Mutations at the interface of a nanobody with a Roadblock/LAMTOR2 domain protein

The starting design was a 114-residue nanobody set against a mostly helical surface of a Roadblock/LAMTOR2 domain-containing protein from Rhodothermales. All structures and binding outcomes here were predicted, not measured. Numbering is sequential along each chain and follows no antibody scheme.

Target: MSTIESINSVLKNLANAIPGQIDGTVIASTDGFVISDTLTGEEAEEVAAMVATTMGVSKRMSLTLTAGDVEETSIKGENRSVFMYRVGGEGVLAVIAAGDANVGMINLRARSAADKIKAYLADPSTASA

Starting design: QVQLVESGGGLVQAGGSLRLSCAASGSNIRFYFTGWYRQAPGKQRELVAAIDSRGRKDYADSVKGRFTLSRDNAKNTVYLQMNSLKPEDTAVYYCNVELDEEYWGQGTQVTVSS

Predicted complex (target, then binder):
Amino acid sequence: MSTIESINSVLKNLANAIPGQIDGTVIASTDGFVISDTLTGEEAEEVAAMVATTMGVSKRMSLTLTAGDVEETSIKGENRSVFMYRVGGEGVLAVIAAGDANVGMINLRARSAADKIKAYLADPSTASA
Amino acid sequence: QVQLVESGGGLVQAGGSLRLSCAASGSNIRFYFTGWYRQAPGKQRELVAAIDSRGRKDYADSVKGRFTLSRDNAKNTVYLQMNSLKPEDTAVYYCNVELDEEYWGQGTQVTVSS
């Protein structure tokens, strides 16, 4: 399985991991390019760019306020929430969730997914497997 | 091959307790996300309790304070202690481990009579 196929599988499993609570998932580069997504009603390229920008601003804020490098950030909207997780030095995982979703469960499951994606991106040998 | 075997289900009266076990073989589950799910007939499957590789735990709101997840790394087993059981807890309970793929047990029936 290629690195991209492995990442696609991680996103699909995450999207289905908490039935009724996750509307979509995206893994983007820090430069705003789509690596993989499960979106059905949104433009993946636009979402990836917005996620990368949000994470970049969050990183600057966190460093400026002496909170260290950014790990996670989130947006609580009126209808949905967006949870964003740093994936190593090069990626951002975003989870688009229902407004009444269980934040703790989403964080627990999404952090596991982020760790897997980080491992796939860090090990070039998994790309050829 | 990773295999998960649930046990400990049964019939219990409301207010009672059960302890479910998920025994794993083929991989050391302490390094991975483990979840307890339940599904009642005609309903969507629900994640009710979970533990990650670092031992962080969380629960669905419907079971917080009543259910407790624990992991015994030496036995490669995850437990779900279910106290103060209610008829709405009636479901088939499944153990899930998310390695490179998701692995599921066969399920164990929990029936709570009123």

The binder's Phe33, in CDR1, rested against target Leu108, Arg109 and Ser112. CDR2 lay along the target from Asn102 to Arg111, while CDR3 formed salt bridges with target Arg109 and Lys116. Framework residues Tyr37, Gln44 and Leu47 together reached target Ala17, Ile18, Pro19 and Met105. Each binder mutant was built on, and compared with, the best design so far, called the working design.

D58A shortened a CDR2 aspartate that touched target Gly104. Introducing it increased predicted affinity, and it was kept. Ala58 also reached target Met105 and Leu108, suggesting that this nonpolar patch suited a methyl group better than a carboxylate held near the backbone.

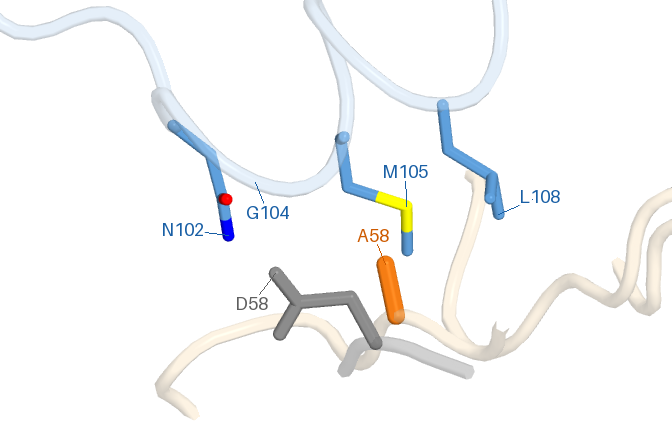
D58A beside target Asn102, Gly104, Met105 and Leu108, with the old side chain gray, the new one orange and target residues blue. Dashes in these pictures mark polar contacts in a single prediction; the description keeps to bonds found in a majority of the models.

F33I replaced the ring lying against target Leu108, Arg109 and Ser112. Binding was expected to be weaker than the working design's. Ile33 met the same three residues, so a branched chain may simply have fitted them less well than a flat ring.

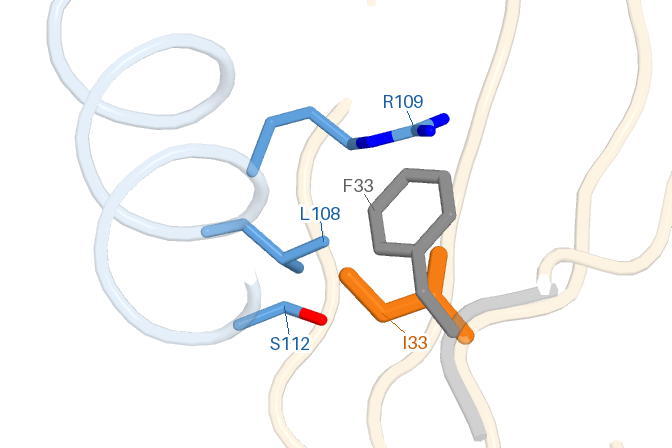
F33I with target Leu108, Arg109 and Ser112.

R56Y changed a CDR2 arginine near the like-charged target Arg111, and L99F a CDR3 residue with a backbone hydrogen bond to target Lys116. The pair yielded a binder predicted to grip far less firmly. Tyr56 only grazed target Leu108, and Phe99 lacked the hydrogen bond, a loss that may have outweighed any relief of repulsion.

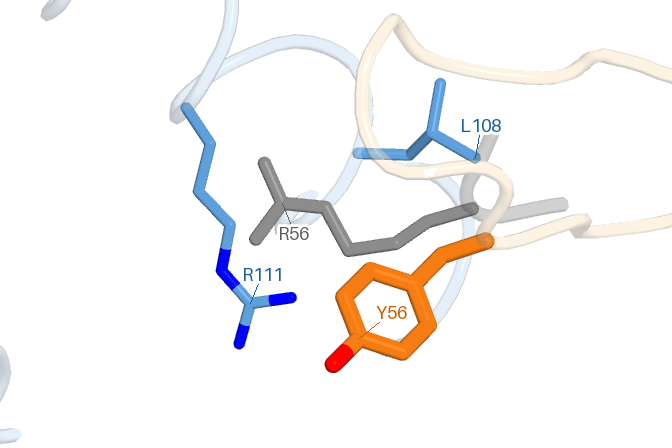
R56Y with target Leu108 and Arg111.

Y59M, in CDR2, and L99Y altered residues with backbone hydrogen bonds to target Asn102 and Lys116, respectively. Modelled with the target, this mutant appeared a far weaker binder. Both bonds survived, and although binder Glu98 no longer pressed against target Arg109, the contacts did not explain so large a drop.

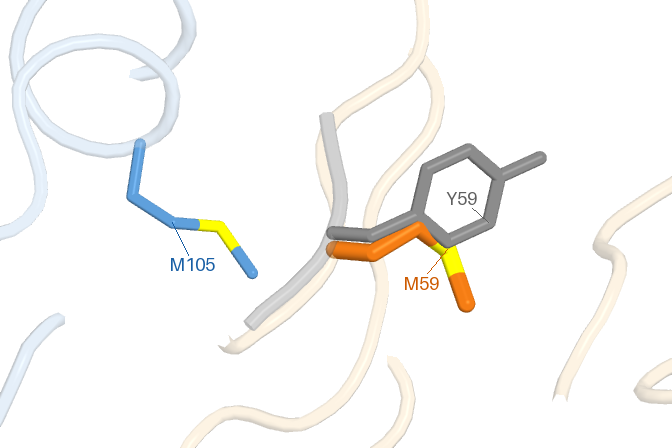
Y59M with target Met105.

E98N removed a CDR3 glutamate salt-bridged to target Arg109 and Lys116, while L99A trimmed its neighbour, also bonded to Lys116. Together they raised computed affinity and were carried forward. Asn98 hydrogen-bonded to target Ser112 and Lys116, and Ala99 preserved the backbone bond. Compact, neutral residues may have suited this loop, though neither mutation was tested alone.

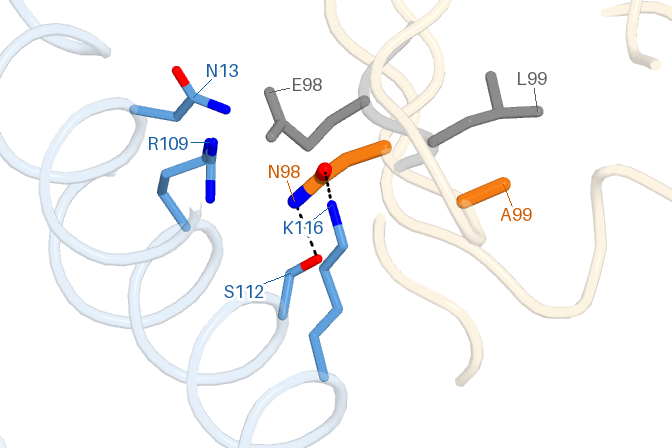
E98N and L99A with target Asn13, Arg109, Ser112 and Lys116.

F33Y added a hydroxyl to the ring facing target Leu108, Arg109 and Ser112. Expected binding fell far below that of the working design. Tyr33 kept those neighbours but gained no hydrogen bond, so its hydroxyl was perhaps crowded or buried without a partner.

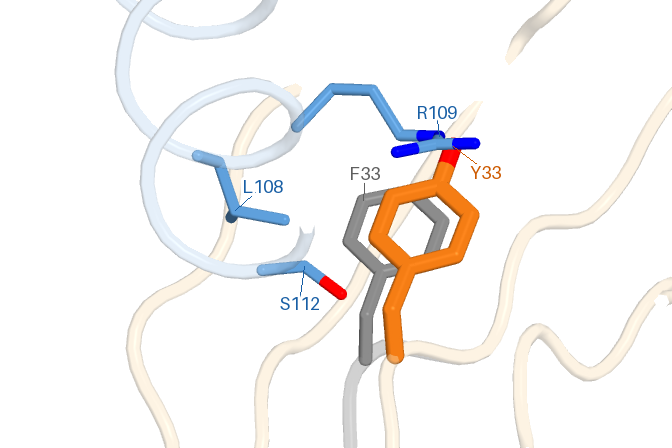
F33Y with target Leu108, Arg109 and Ser112.

A50L enlarged a CDR2 residue that brushed target Met105 and Leu108, and Y59V replaced the tyrosine bonded to target Asn102. The resulting binder had a much looser predicted grip. Leu50 engaged both nonpolar residues and Val59 kept the backbone bond, but binder Asn98 lost its bond to target Ser112. Crowding by the leucine or loss of the tyrosine ring could have been responsible.

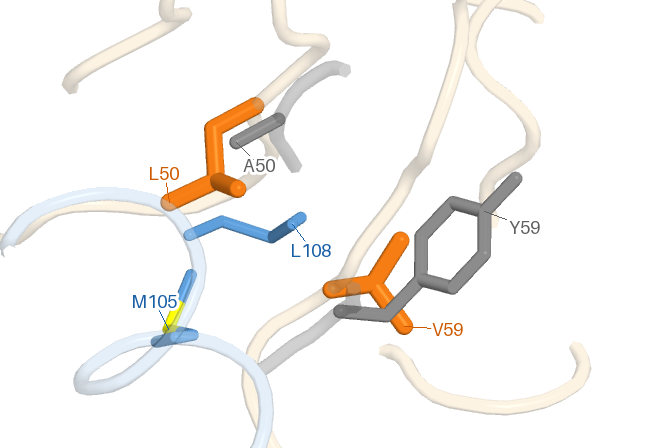
A50L and Y59V with target Met105 and Leu108.

R56Q neutralised the arginine now resting against target Arg111, and A58V enlarged the alanine on target Gly104, Met105 and Leu108. In the modelled complex, this mutant seemed to bind far more weakly. Gln56 made only glancing contacts, Val58 kept all three neighbours, and binder Phe33 lost touch with target Ser112. Either the arginine's reach mattered or the branched valine fitted poorly, or possibly both.

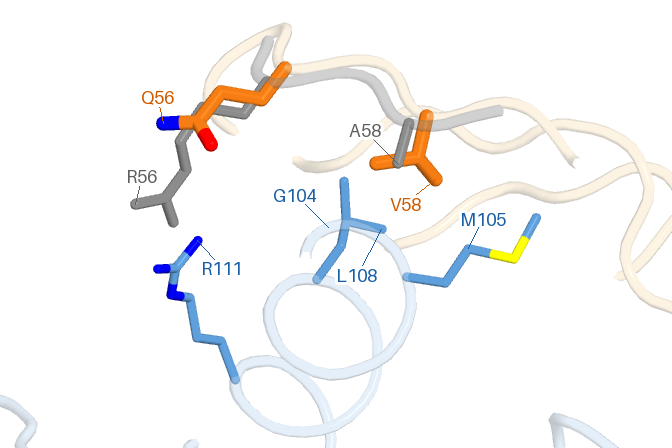
A58V and R56Q with target Gly104, Met105, Leu108 and Arg111.

I29S changed a CDR1 residue with no lasting target contact, and A58E the alanine on target Gly104, Met105 and Leu108. Introducing them increased predicted affinity, and both entered the working design. Glu58 retained all three contacts, plausibly because its extra methylene carried the charge further out than aspartate could. Ser29 stayed off the interface, but binder Arg30 gained a salt bridge to target Asp115, and binder Tyr32 met Asp115 and formed a backbone hydrogen bond with target Ser112. CDR1 may have settled differently, offsetting losses that included the contact of Phe33 with target Leu108. The two mutations' contributions could not be separated.

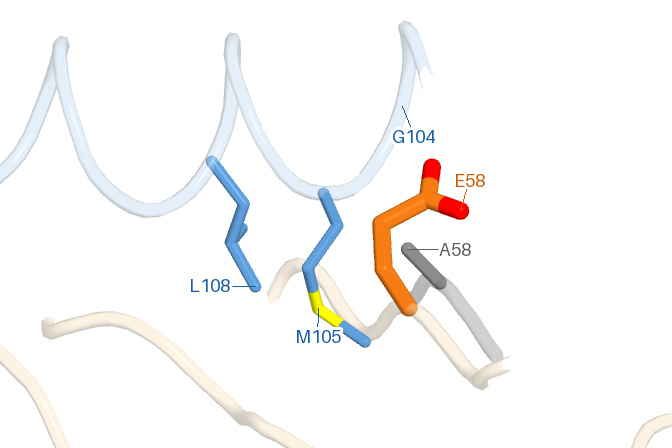
A58E with target Gly104, Met105 and Leu108.

F33L exchanged the ring, now touching target Arg109 and Ser112, for an aliphatic chain. Weaker binding than the working design's was expected. Leu33 held both contacts and added target Leu108, suggesting that shape mattered more than reaching another neighbour.

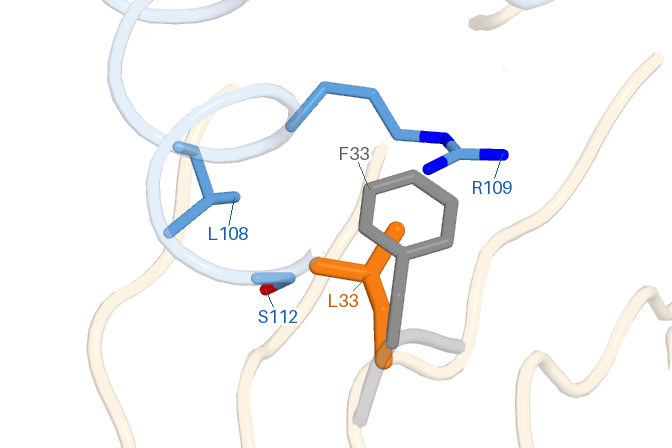
F33L with target Leu108, Arg109 and Ser112.

D100P replaced a CDR3 aspartate that skimmed target Lys116 and Tyr120. It yielded a binder computed to hold the target much less firmly. Pro100 gained a backbone hydrogen bond to Lys116, but binder Ala99 lost its own, and the bridge from Arg30 to target Asp115 disappeared. Proline's rigidity may have distorted the loop.

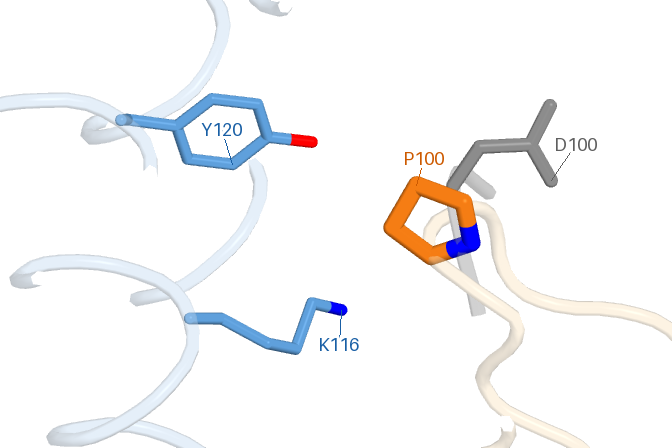
D100P with target Lys116 and Tyr120.

Y32D removed the tyrosine contacting target Ser112, Asp115 and Lys116, and K57L a CDR2 lysine that scarcely reached target Leu108. As modelled, the mutant looked a far weaker binder. Leu57 remained peripheral, Asp32 made no stable contact, and binder Arg30 and Phe33 lost their partners. Losing the ring and placing an acid near target Asp115 may have dislodged CDR1.

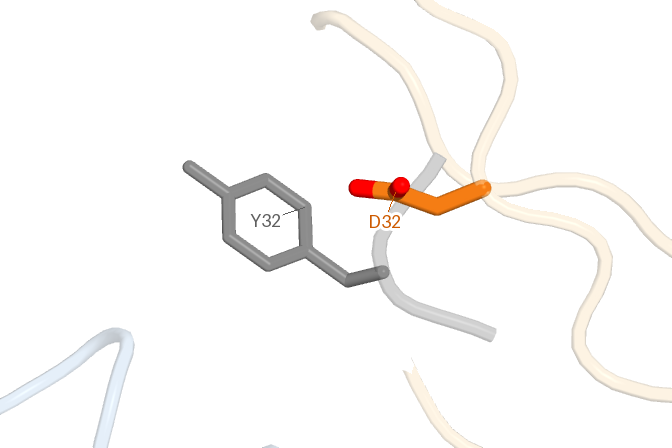
Y32D, with the old binder overlaid on the new pose.

F33E put an acid in place of the ring on target Arg109 and Ser112. This greatly decreased predicted affinity. Glu33 formed a salt bridge and a hydrogen bond with those residues, respectively, which apparently did not repay losing the ring and stripping water from a charge.

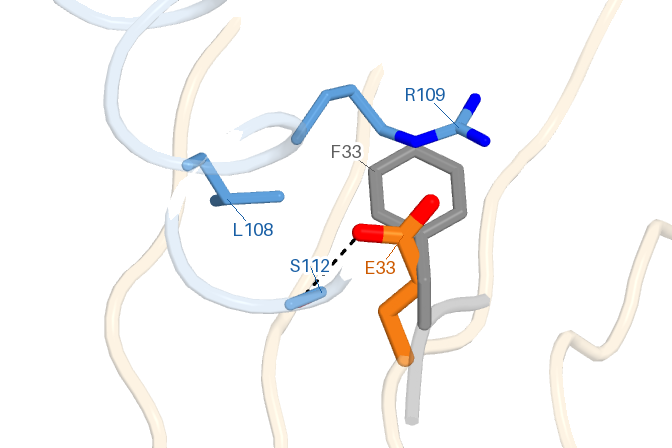
F33E with target Leu108, Arg109 and Ser112.

D52R reversed a CDR2 charge lying against target Leu108, and R56S shortened the arginine near target Arg111. Binding was expected to be far weaker than the working design's. Arg52 met Leu108 and Arg111 and salt-bridged to target Asp115, Ser56 merely brushed Leu108, and binder Phe33 lost contact with target Ser112. The long new side chain may have disturbed the neighbouring fit.

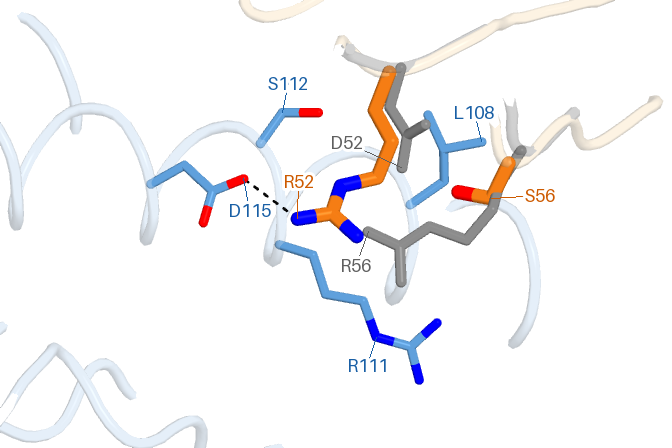
D52R and R56S with target Leu108, Arg111, Ser112 and Asp115.

F33I, replacing the ring on target Arg109 and Ser112, was combined with D100E, lengthening the acid near target Lys116 and Tyr120. This binder was predicted to grip about as firmly as the working design, which was retained. Ile33 added target Leu108, and Glu100 made a backbone hydrogen bond to Lys116. Since F33I alone had been unfavourable in an earlier background, D100E may have compensated.

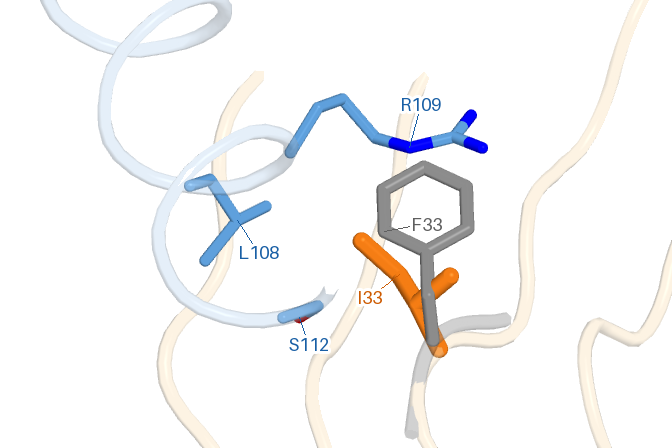
F33I with target Leu108, Arg109 and Ser112.

F33L, replacing that same ring, was paired with E58D, shortening the glutamate on target Gly104, Met105 and Leu108. The modelled complex suggested a far weaker binder. Leu33 lost target Ser112, and Asp58 lost Met105. The drop exceeded that for F33L alone, again suggesting that aspartate suited position 58 poorly.

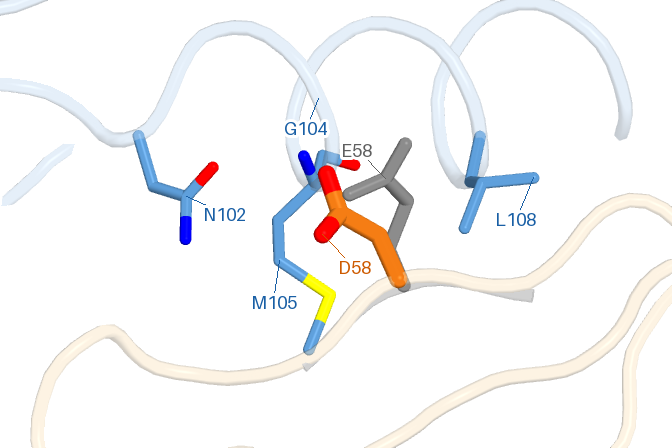
E58D with target Asn102, Gly104, Met105 and Leu108.

The best design overall carried I29S, D58E, E98N and L99A relative to the start. It was predicted to bind far better than the starting design, with a confidently modelled interface.

Final design: QVQLVESGGGLVQAGGSLRLSCAASGSNSRFYFTGWYRQAPGKQRELVAAIDSRGRKEYADSVKGRFTLSRDNAKNTVYLQMNSLKPEDTAVYYCNVNADEEYWGQGTQVTVSS

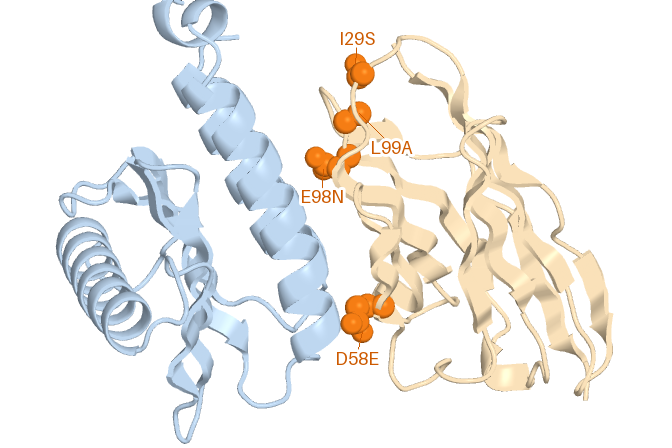
The final complex, with the target pale blue, the binder pale orange and side chains that differ from the start as orange spheres.

The predictions favored a binder with all three CDRs along the target's helical stretch from Gly104 to Lys116, supported by framework Tyr37, Gln44 and Leu47. In CDR1, they favored Arg30 and an aromatic Tyr32 beside target Asp115, and phenylalanine at position 33 against target Arg109 and Ser112. At binder position 58, alanine or glutamate, which both reached target Met105, fared better than aspartate. In CDR3, a neutral, polar Asn98 paired with a small Ala99 suited target Lys116.

The predictions argued against polar or charged replacements for binder Phe33, less strongly against aliphatic ones, and against proline at position 100. Replacing binder Tyr32, Asp52, Arg56 or Tyr59, enlarging Ala50, or placing an aromatic at position 99 also fared badly, though each was tested only in double mutants. An added salt bridge did not by itself ensure better predicted binding, and side-chain fit appeared to matter more.